# Nanobody variants against Aeropyrum pernix uracil phosphoribosyltransferase

The target is uracil phosphoribosyltransferase (upp) from Aeropyrum pernix.

Target sequence: MVAAVRVIGGETPLARYVLKVLRDRTTGFPEFRRYVRIAGSILAVYIAGELGWVEEEVETPLGAKAKELAPAGPVYLVGILGASLPMVEGFASMMPEARIALVAARRVEEPGRLKIEVYYSRLPRMFDGPAVVLDPMLATGKTVAEAVRLARDRGASKVVIGSIIASRQGVEYISSLYGDTPIYTLALDPELDENYFIVPGLGDAGDRALGVEP

Starting nanobody, numbered sequentially: EVQLLESGGGEVQPGGSLRLSCAASGFTFSSYRISWYRQAPGKQREWVSTITSGGSTDYAESVKGRFTISRDNAKNTLYLQMSSLRAEDTAVYYCARTYTWEETYEGKTTEWETYDYWGQGTLVTVKP

Modelled complex:
């Protein structure tokens, strides 16, 4: 089973404009952070189609009735701490009733392998609605995979991944574990470097968003 | 507009029974977990019972075996059937749209519940 990948840069020029700003080495941290937030809002527009909706009737100030849509139930955003913070805020600005869960992970060295440990989480006991896992950079996919596992283990029947840039390797990794989990990303880049940065990518999203330039 | 309207409170003798209702509107009731809380005079509000969207139930130890939570999704109504009532059950009872969170740090877990909407409550008095 292969995870469905939707590359938003092929669907709207606004996504490519956001990517231009984020990829540009000269973009300073206030603007970088702003555009990470904008990327999160764009993702919400596209990921909304994966979420459940019901019709609701509303009355306008004219006294007329109209049928519109509302979320069918709770929606959860799972932010991977660091550079995802502005991205989560941007997404949430489009769906204000969404609940925000948090995951922080670190590398743990084991003989012969790289292991990711989730050392902090703030999660609902049960995901009684769809979960959107947000990480600006889907590089190796290991941290995102742990967040997906946590949501599924807590009952999420639907999990969707949102990223700004995904690597081909990261997509393949997610597909090997969670082939039914859709991936939405502004761009899909071909490679990781020896330090697991996405190439051409945008550098270190955390450093650039949080004002810690190397 | 989300609304939760409790009813069914009143006075009852010890050992008696009472059924509370909570009428919900303004949201897709069947998709949410709903809880009962209560607050005795001068005390903090305490959790009583929860029912999930899928129908799973849970109860505070103080009411387990005496209270039954249920929902009728067709009527957008939550119920609390109370039996074997005691003086310490005297409180204002609230229904609330709630969820449970867990925070885990370095393997240690803390749980809590939060709510985003709740009603005005209905008074239950169990006579001494």
């Amino acid at each position: 089973m292969v995870a469905a990948v939707r590359v938003i840069g092929g669907e709207t020029p606004l996504a490519r404009y956001v990517l231009k700003v984020l990829r540009d080495r000269t973009t300073g941290f206030p603007e970088f952070r702003r555009y990470v937030r904008i990327a999160g809002s764009i993702l919400a527009v596209y990921i909304a189609g994966e979420l459940g909706w019901v019709e609701e009737e509303v009355e306008t100030p004219l006294g007329a009735k109209a049928k519109e849509l509302a979320p069918a139930g709770p929606v959860y955003l799972v932010g991977i701490l660091g550079a995802s913070l502005p991205m989560v805020e941007g997404f949430a600005s489009m769906m204000p009733e969404a609940r925000i869960a948090l995951v922080a992970a670190r590398r743990v060295e084991e003989p012969g392998r790289l292991k990711i440990e989730v050392y902090y989480s703030r999660l609902p006991r049960m995901f009684d609605g769809p979960a959107v896992v947000l990480d600006p950079m889907l590089a190796t996919g290991k941290t995102v995979a742990e967040a997906v596992r946590l949501a599924r283990d807590r009952g999420a029947s639907k999990v969707v991944i949102g990223s700004i840039i995904a690597s081909r390797q990261g997509v393949e990794y997610i597909s090997s574990l969670y082939g039914d989990t859709p991936i939405y990303t502004l761009a899909l880049d071909p490679e990781l470097d020896e330090n697991y940065f996405i190439v051409p990518g945008l550098g270190d999203a955390g450093d650039r968003a949080l004002g810690v330039e190397p | 507009e989300v609304q939760l309207l409790e009813s069914g409170g009143g006075e009852v003798q010890p050992g008696g029974s009472l059924r509370l209702s909570c009428a919900a509107s303004g949201f897709t009731f069947s998709s949410y977990r709903i809880s009962w809380y209560r607050q005795a005079p001068g005390k903090q509000r305490e959790w009583v019972s929860t029912i999930t969207s899928g129908g799973s139930t849970d109860y505070a130890e103080s009411v387990k075996g005496r209270f039954t939570i249920s929902r009728d999704n067709a009527k957008n109504t939550l119920y609390l059937q109370m039996s074997s009532l005691r003086a310490e059950d005297t409180a204002v009872y609230y229904c609330a749209r709630t969820y449970t969170w867990e925070e885990t740090y370095e393997g240690k877990t803390t749980e809590w519940e939060t709510y985003d909407y709740w009603g005005q409550g209905t008074l239950v008095t169990v006579k001494p």

All structures and binding changes are computed predictions, not measurements.

## 1. Thr100Asp + Trp101Tyr + Thr104Val + Glu106Asp

These changes lie in the binder's CDR3 loop. The starting design, which serves as the template until a mutant surpasses it, has no reliable placement on the target, so the old contacts are unknown. The takeaway is that predicted binding holds steady. The mutant also lacks a reliable placement.

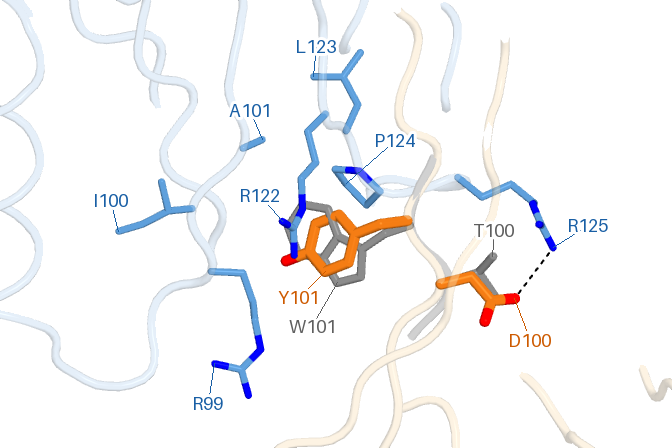
Trp101Tyr and Thr100Asp, old side chains gray and new ones orange, with target Arg99, Arg122 and Arg125 among the blue residues. Each close-up shows one of several predicted models, with close polar atoms joined by dashes; the text goes by what most predictions agree on, which may be fewer bonds.

## 2. Thr100Glu + Glu103Val

This pair moves a negative charge between CDR3 positions with no defined contacts. With it, modelled affinity stays where it was. No convincing binding mode emerges, and the template is kept.

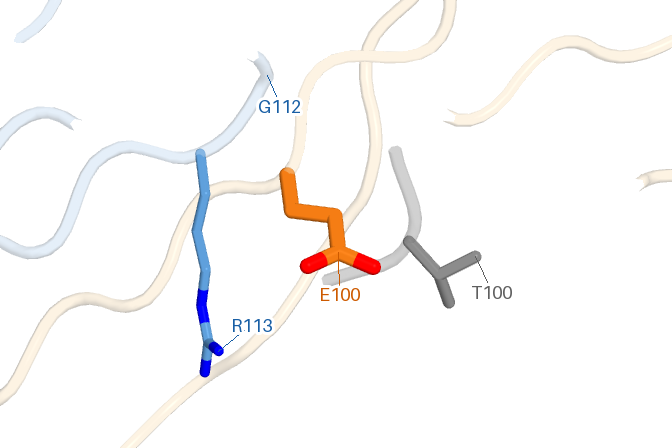
Thr100Glu with target Gly112 and Arg113, the old binder superimposed on the new pose.

## 3. Glu103Val + Thr114Glu

Here the charge moves to CDR3 position 114, whose contacts are likewise unknown. Predicted binding after these changes is slightly reduced, and they are dropped. Neither structure is certain enough to explain why.

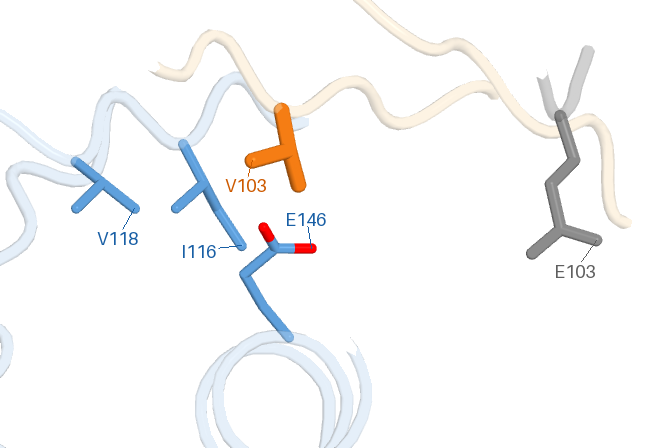
Glu103Val with target Ile116, Val118 and Glu146, the old binder superimposed on the new pose.

## 4. Thr100Glu + Glu103Val + Glu113Lys + Thr114Glu

This mutant combines the previous two and reverses the charge at CDR3 position 113, again without known prior contacts. The combination is expected to raise affinity greatly, and it becomes the template.

The binder now docks in a defined way. Its Glu100 rests against target Arg125, forming a salt bridge and a backbone-to-backbone hydrogen bond. Val103 lies against target Tyr120 and Arg122, and Glu114 pairs with target Arg99. The glutamates plausibly suit this arginine-rich surface. Lys113, the only previously untested change, makes no lasting contact and might influence the loop's shape, but no single change can be credited.

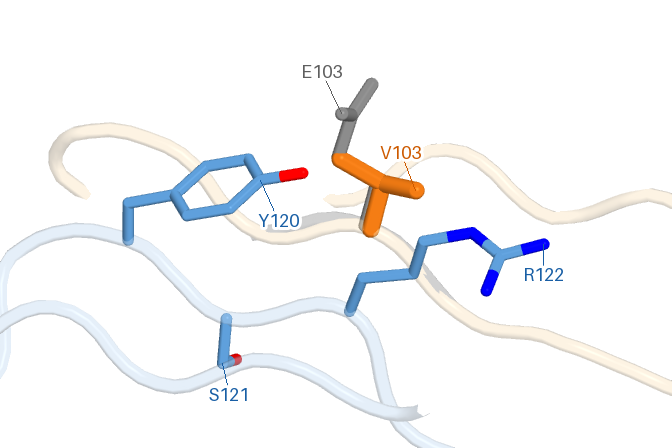
Glu103Val with target Tyr120, Ser121 and Arg122.

## 5. Ser83Asn + Val103Glu + Pro128Ser

Binder Val103 touches target Tyr120 and Arg122, while framework Ser83 and Pro128 have no stable contacts. The mutant is predicted to perform on par with the template, which stays.

Glu103 still lies against Tyr120 and adds a hydrogen bond to it. Elsewhere, binder Tyr99, Trp101 and Glu111 lose contacts with target Pro74, Tyr76 and Arg125, respectively. Gains and losses may cancel, and valine appears dispensable.

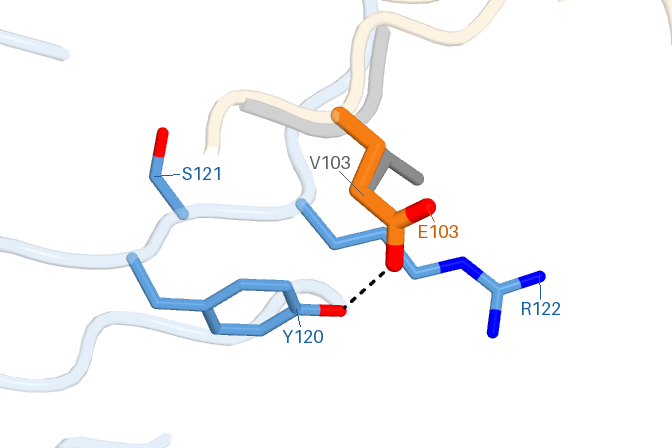
Val103Glu with target Tyr120, Ser121 and Arg122.

## 6. Glu100Thr + Thr110Ile + Lys113Glu

In CDR3, Glu100 engages target Arg125, whereas Thr110 and Lys113 have no persistent target partner. The takeaway for this mutant is that predicted binding deteriorates sharply, so it is discarded.

The defined binding mode disappears. Threonine cannot form the salt bridge, and the charge reversal at 113 may disturb the loop, but neither effect is separable from Thr110Ile.

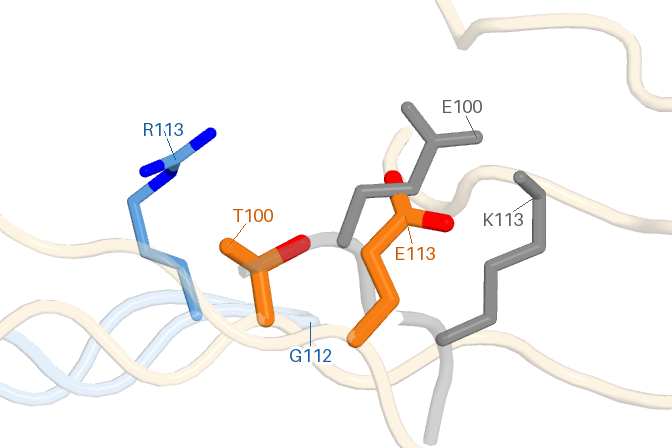
Glu100Thr and Lys113Glu with target Gly112 and Arg113, the old binder superimposed on the new pose.

## 7. Tyr37Val + Gly65Ser + Arg66Leu

None of these framework residues consistently touches the target. With the changes, computed affinity falls steeply, and the template stays.

The new residues make no stable contacts either, yet the binder docks differently. An indirect cause is plausible: in nanobodies, Tyr37 often supports CDR3, and Arg66 usually forms an internal salt bridge.

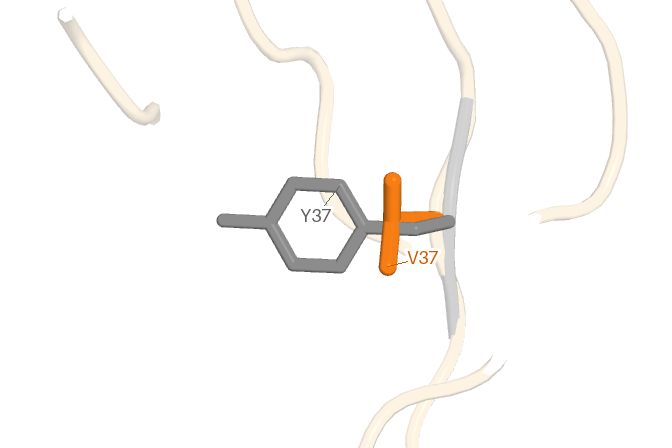
Tyr37Val, the old binder superimposed on the new pose, with no target residue near enough to draw.

## 8. Arg45Leu + Ser83Asn + Val103Glu

Val103, against target Tyr120 and Arg122, changes alongside two framework residues outside the interface. Predicted binding afterward is essentially unchanged, and the template is retained.

Glu103 again hydrogen-bonds to Tyr120. Binder Glu102 and Tyr105 gain packing with target Arg154 and Tyr119, respectively. Perhaps offsetting this, binder Trp101 loses target Tyr76 and Ile100, and Glu111 loses its salt bridge to target Arg125.

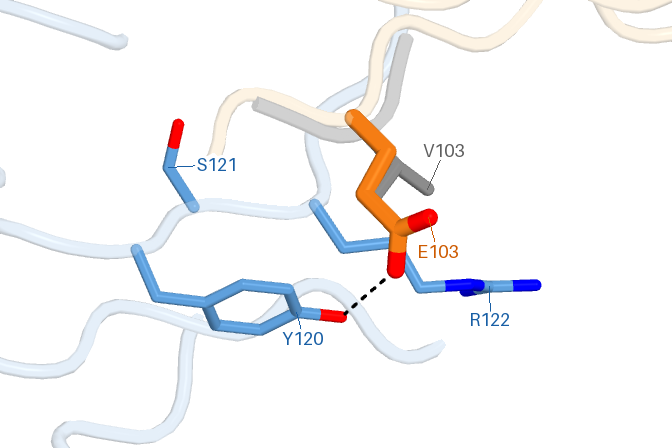
Val103Glu with target Tyr120, Ser121 and Arg122.

## 9. Gln44Gly + Ser49Gly + Val103Glu

Two noncontacting framework residues become glycine, and Val103, beside target Tyr120 and Arg122, again becomes glutamate. These changes are expected to raise affinity, and the mutant becomes the template.

Glu103 packs and hydrogen-bonds with Tyr120, binder Tyr105 gains target Tyr119, and Trp101 loses target Tyr76. Because Val103Glu brings no net gain in mutants 5 and 8, the glycines may contribute, perhaps by adjusting the framework beneath CDR3.

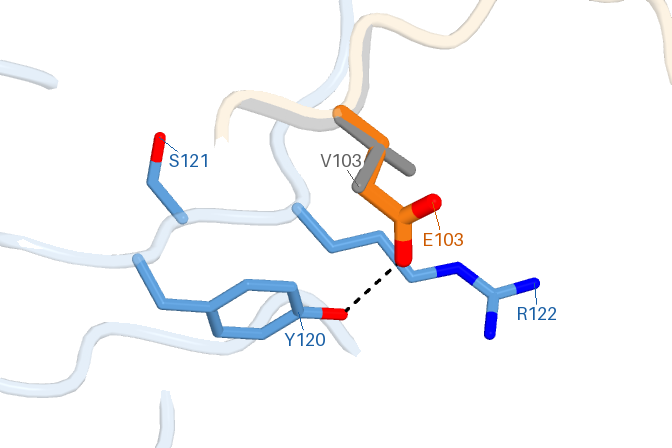
Val103Glu with target Tyr120, Ser121 and Arg122.

## 10. Ala74Ser

Framework Ala74 has no lasting target contact. The serine variant is predicted to match the template and is not adopted.

Ser74 also stays clear of the interface, which probably explains the tolerance. Among small shifts elsewhere, binder Trp101 regains target Tyr76 and Glu100 loses packing against target Arg125.

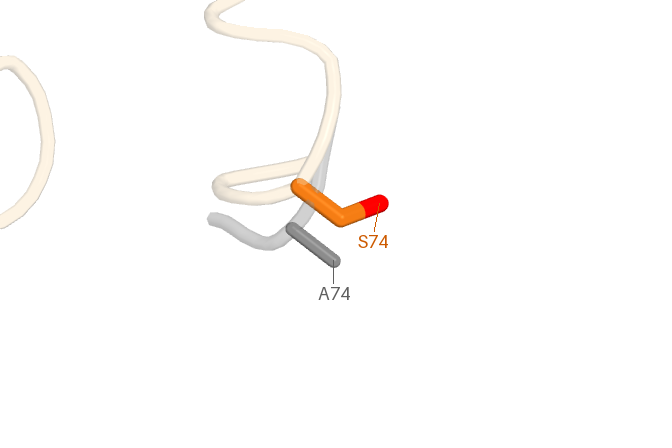
Ala74Ser, with no target residue near enough to draw.

## 11. Arg45Leu + Val48Ile + Val63Leu

These three framework residues lack stable target contacts. The takeaway here is that modelled binding holds steady, leaving the template in place.

The replacements do not engage the target. Binder Glu102 and Asp116 gain packing with target Arg154 and Arg99, respectively. One like-charge pairing appears (binder Arg33, target Arg125) as another disappears (binder Glu106, target Glu117), apparently with little net effect.

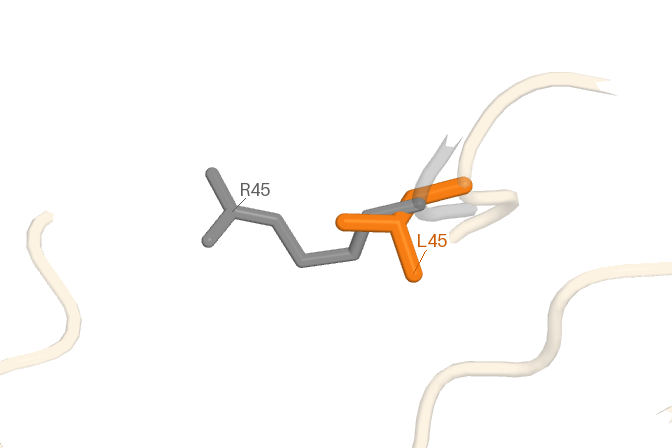
Arg45Leu, with no target residue near enough to draw.

## 12. Thr50Arg + Ala60Asn

Neither CDR2 Thr50 nor framework Ala60 holds a target contact. Predicted binding after the changes is greatly reduced, and they are rejected.

The binder can no longer be placed reliably. Direct contacts do not explain this, although a bulky, positive Arg50 might crowd neighboring loops or be repelled by the target's arginines.

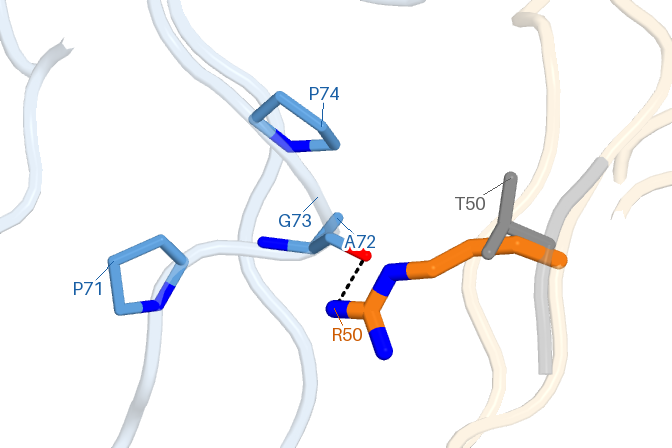
Thr50Arg with target Pro71 through Pro74, the old binder superimposed on the new pose.

## 13. Ile34Met + Val92Thr + Leu123Thr + Pro128Ser

Ile34 lies in the binder's CDR1 and the others in its framework, all without persistent target contacts. The set is expected to raise affinity slightly, and it enters the template. The new residues gain no target partners, so contacts leave the improvement unexplained.

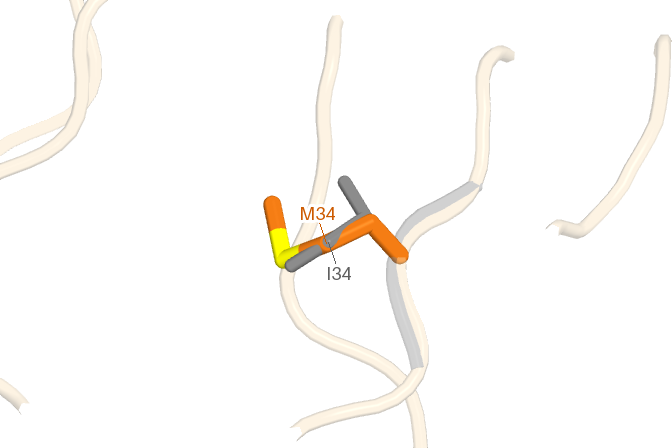
Ile34Met, with no target residue near enough to draw.

## 14. Ser31Thr + Tyr32Leu + Glu100Leu

In CDR1, Ser31 hydrogen-bonds to the backbone of target Ala72, and Tyr32 lies against target Gly73 and Pro74. CDR3 Glu100 contacts target Arg125. The mutant is predicted to perform far worse than the template and is dropped.

No dependable binding mode remains. Losing an aromatic ring against proline and an acid beside arginine could both matter, though the three changes are not tested separately.

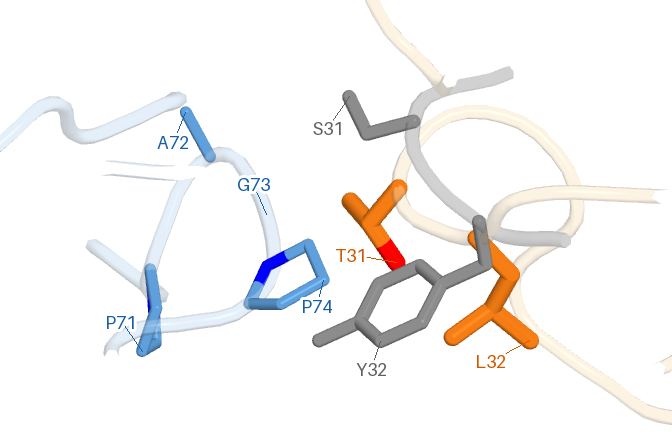
Ser31Thr and Tyr32Leu with target Pro71 through Pro74.

## The resulting design and what the target favors

Mutant 13 is the best overall, carrying Ile34Met + Gln44Gly + Ser49Gly + Val92Thr + Thr100Glu + Glu113Lys + Thr114Glu + Leu123Thr + Pro128Ser. It is predicted to bind far better than the start, with moderate confidence in the interface.

Final sequence: EVQLLESGGGEVQPGGSLRLSCAASGFTFSSYRMSWYRQAPGKGREWVGTITSGGSTDYAESVKGRFTISRDNAKNTLYLQMSSLRAEDTATYYCARTYEWEETYEGKTTEWKEYDYWGQGTTVTVKS

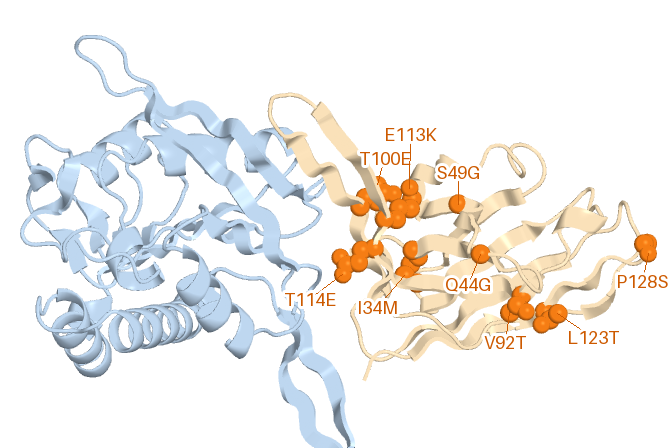
The final complex, target pale blue and binder pale orange, with side chains that differ from the start as orange spheres.

The predictions favor a CDR3 whose backbone, at positions 100, 102, 104 and 106, hydrogen-bonds along target Arg125, Leu123, Ser121 and Tyr119. They also favor acids facing the target's arginines: Glu100 at Arg125, Glu102 at Arg154, Glu106 at Arg106, and Glu114 and Asp116 at Arg99. Conversely, binder Arg33 and Arg97 pair with target Asp128 and Glu97.

Aromatic residues supply much of the modelled packing: binder Tyr32 and Tyr99 around target Pro74, Trp101 across the target strands bearing Arg99 and Arg122, and Tyr105 on target Tyr119 and Tyr120. Binder position 103 accepts valine or glutamate.

The predictions disfavor the combinations that remove Glu100 along with Lys113 or Tyr32, replace Tyr37 and Arg66, or introduce Arg50, so even binder positions without target contacts call for care.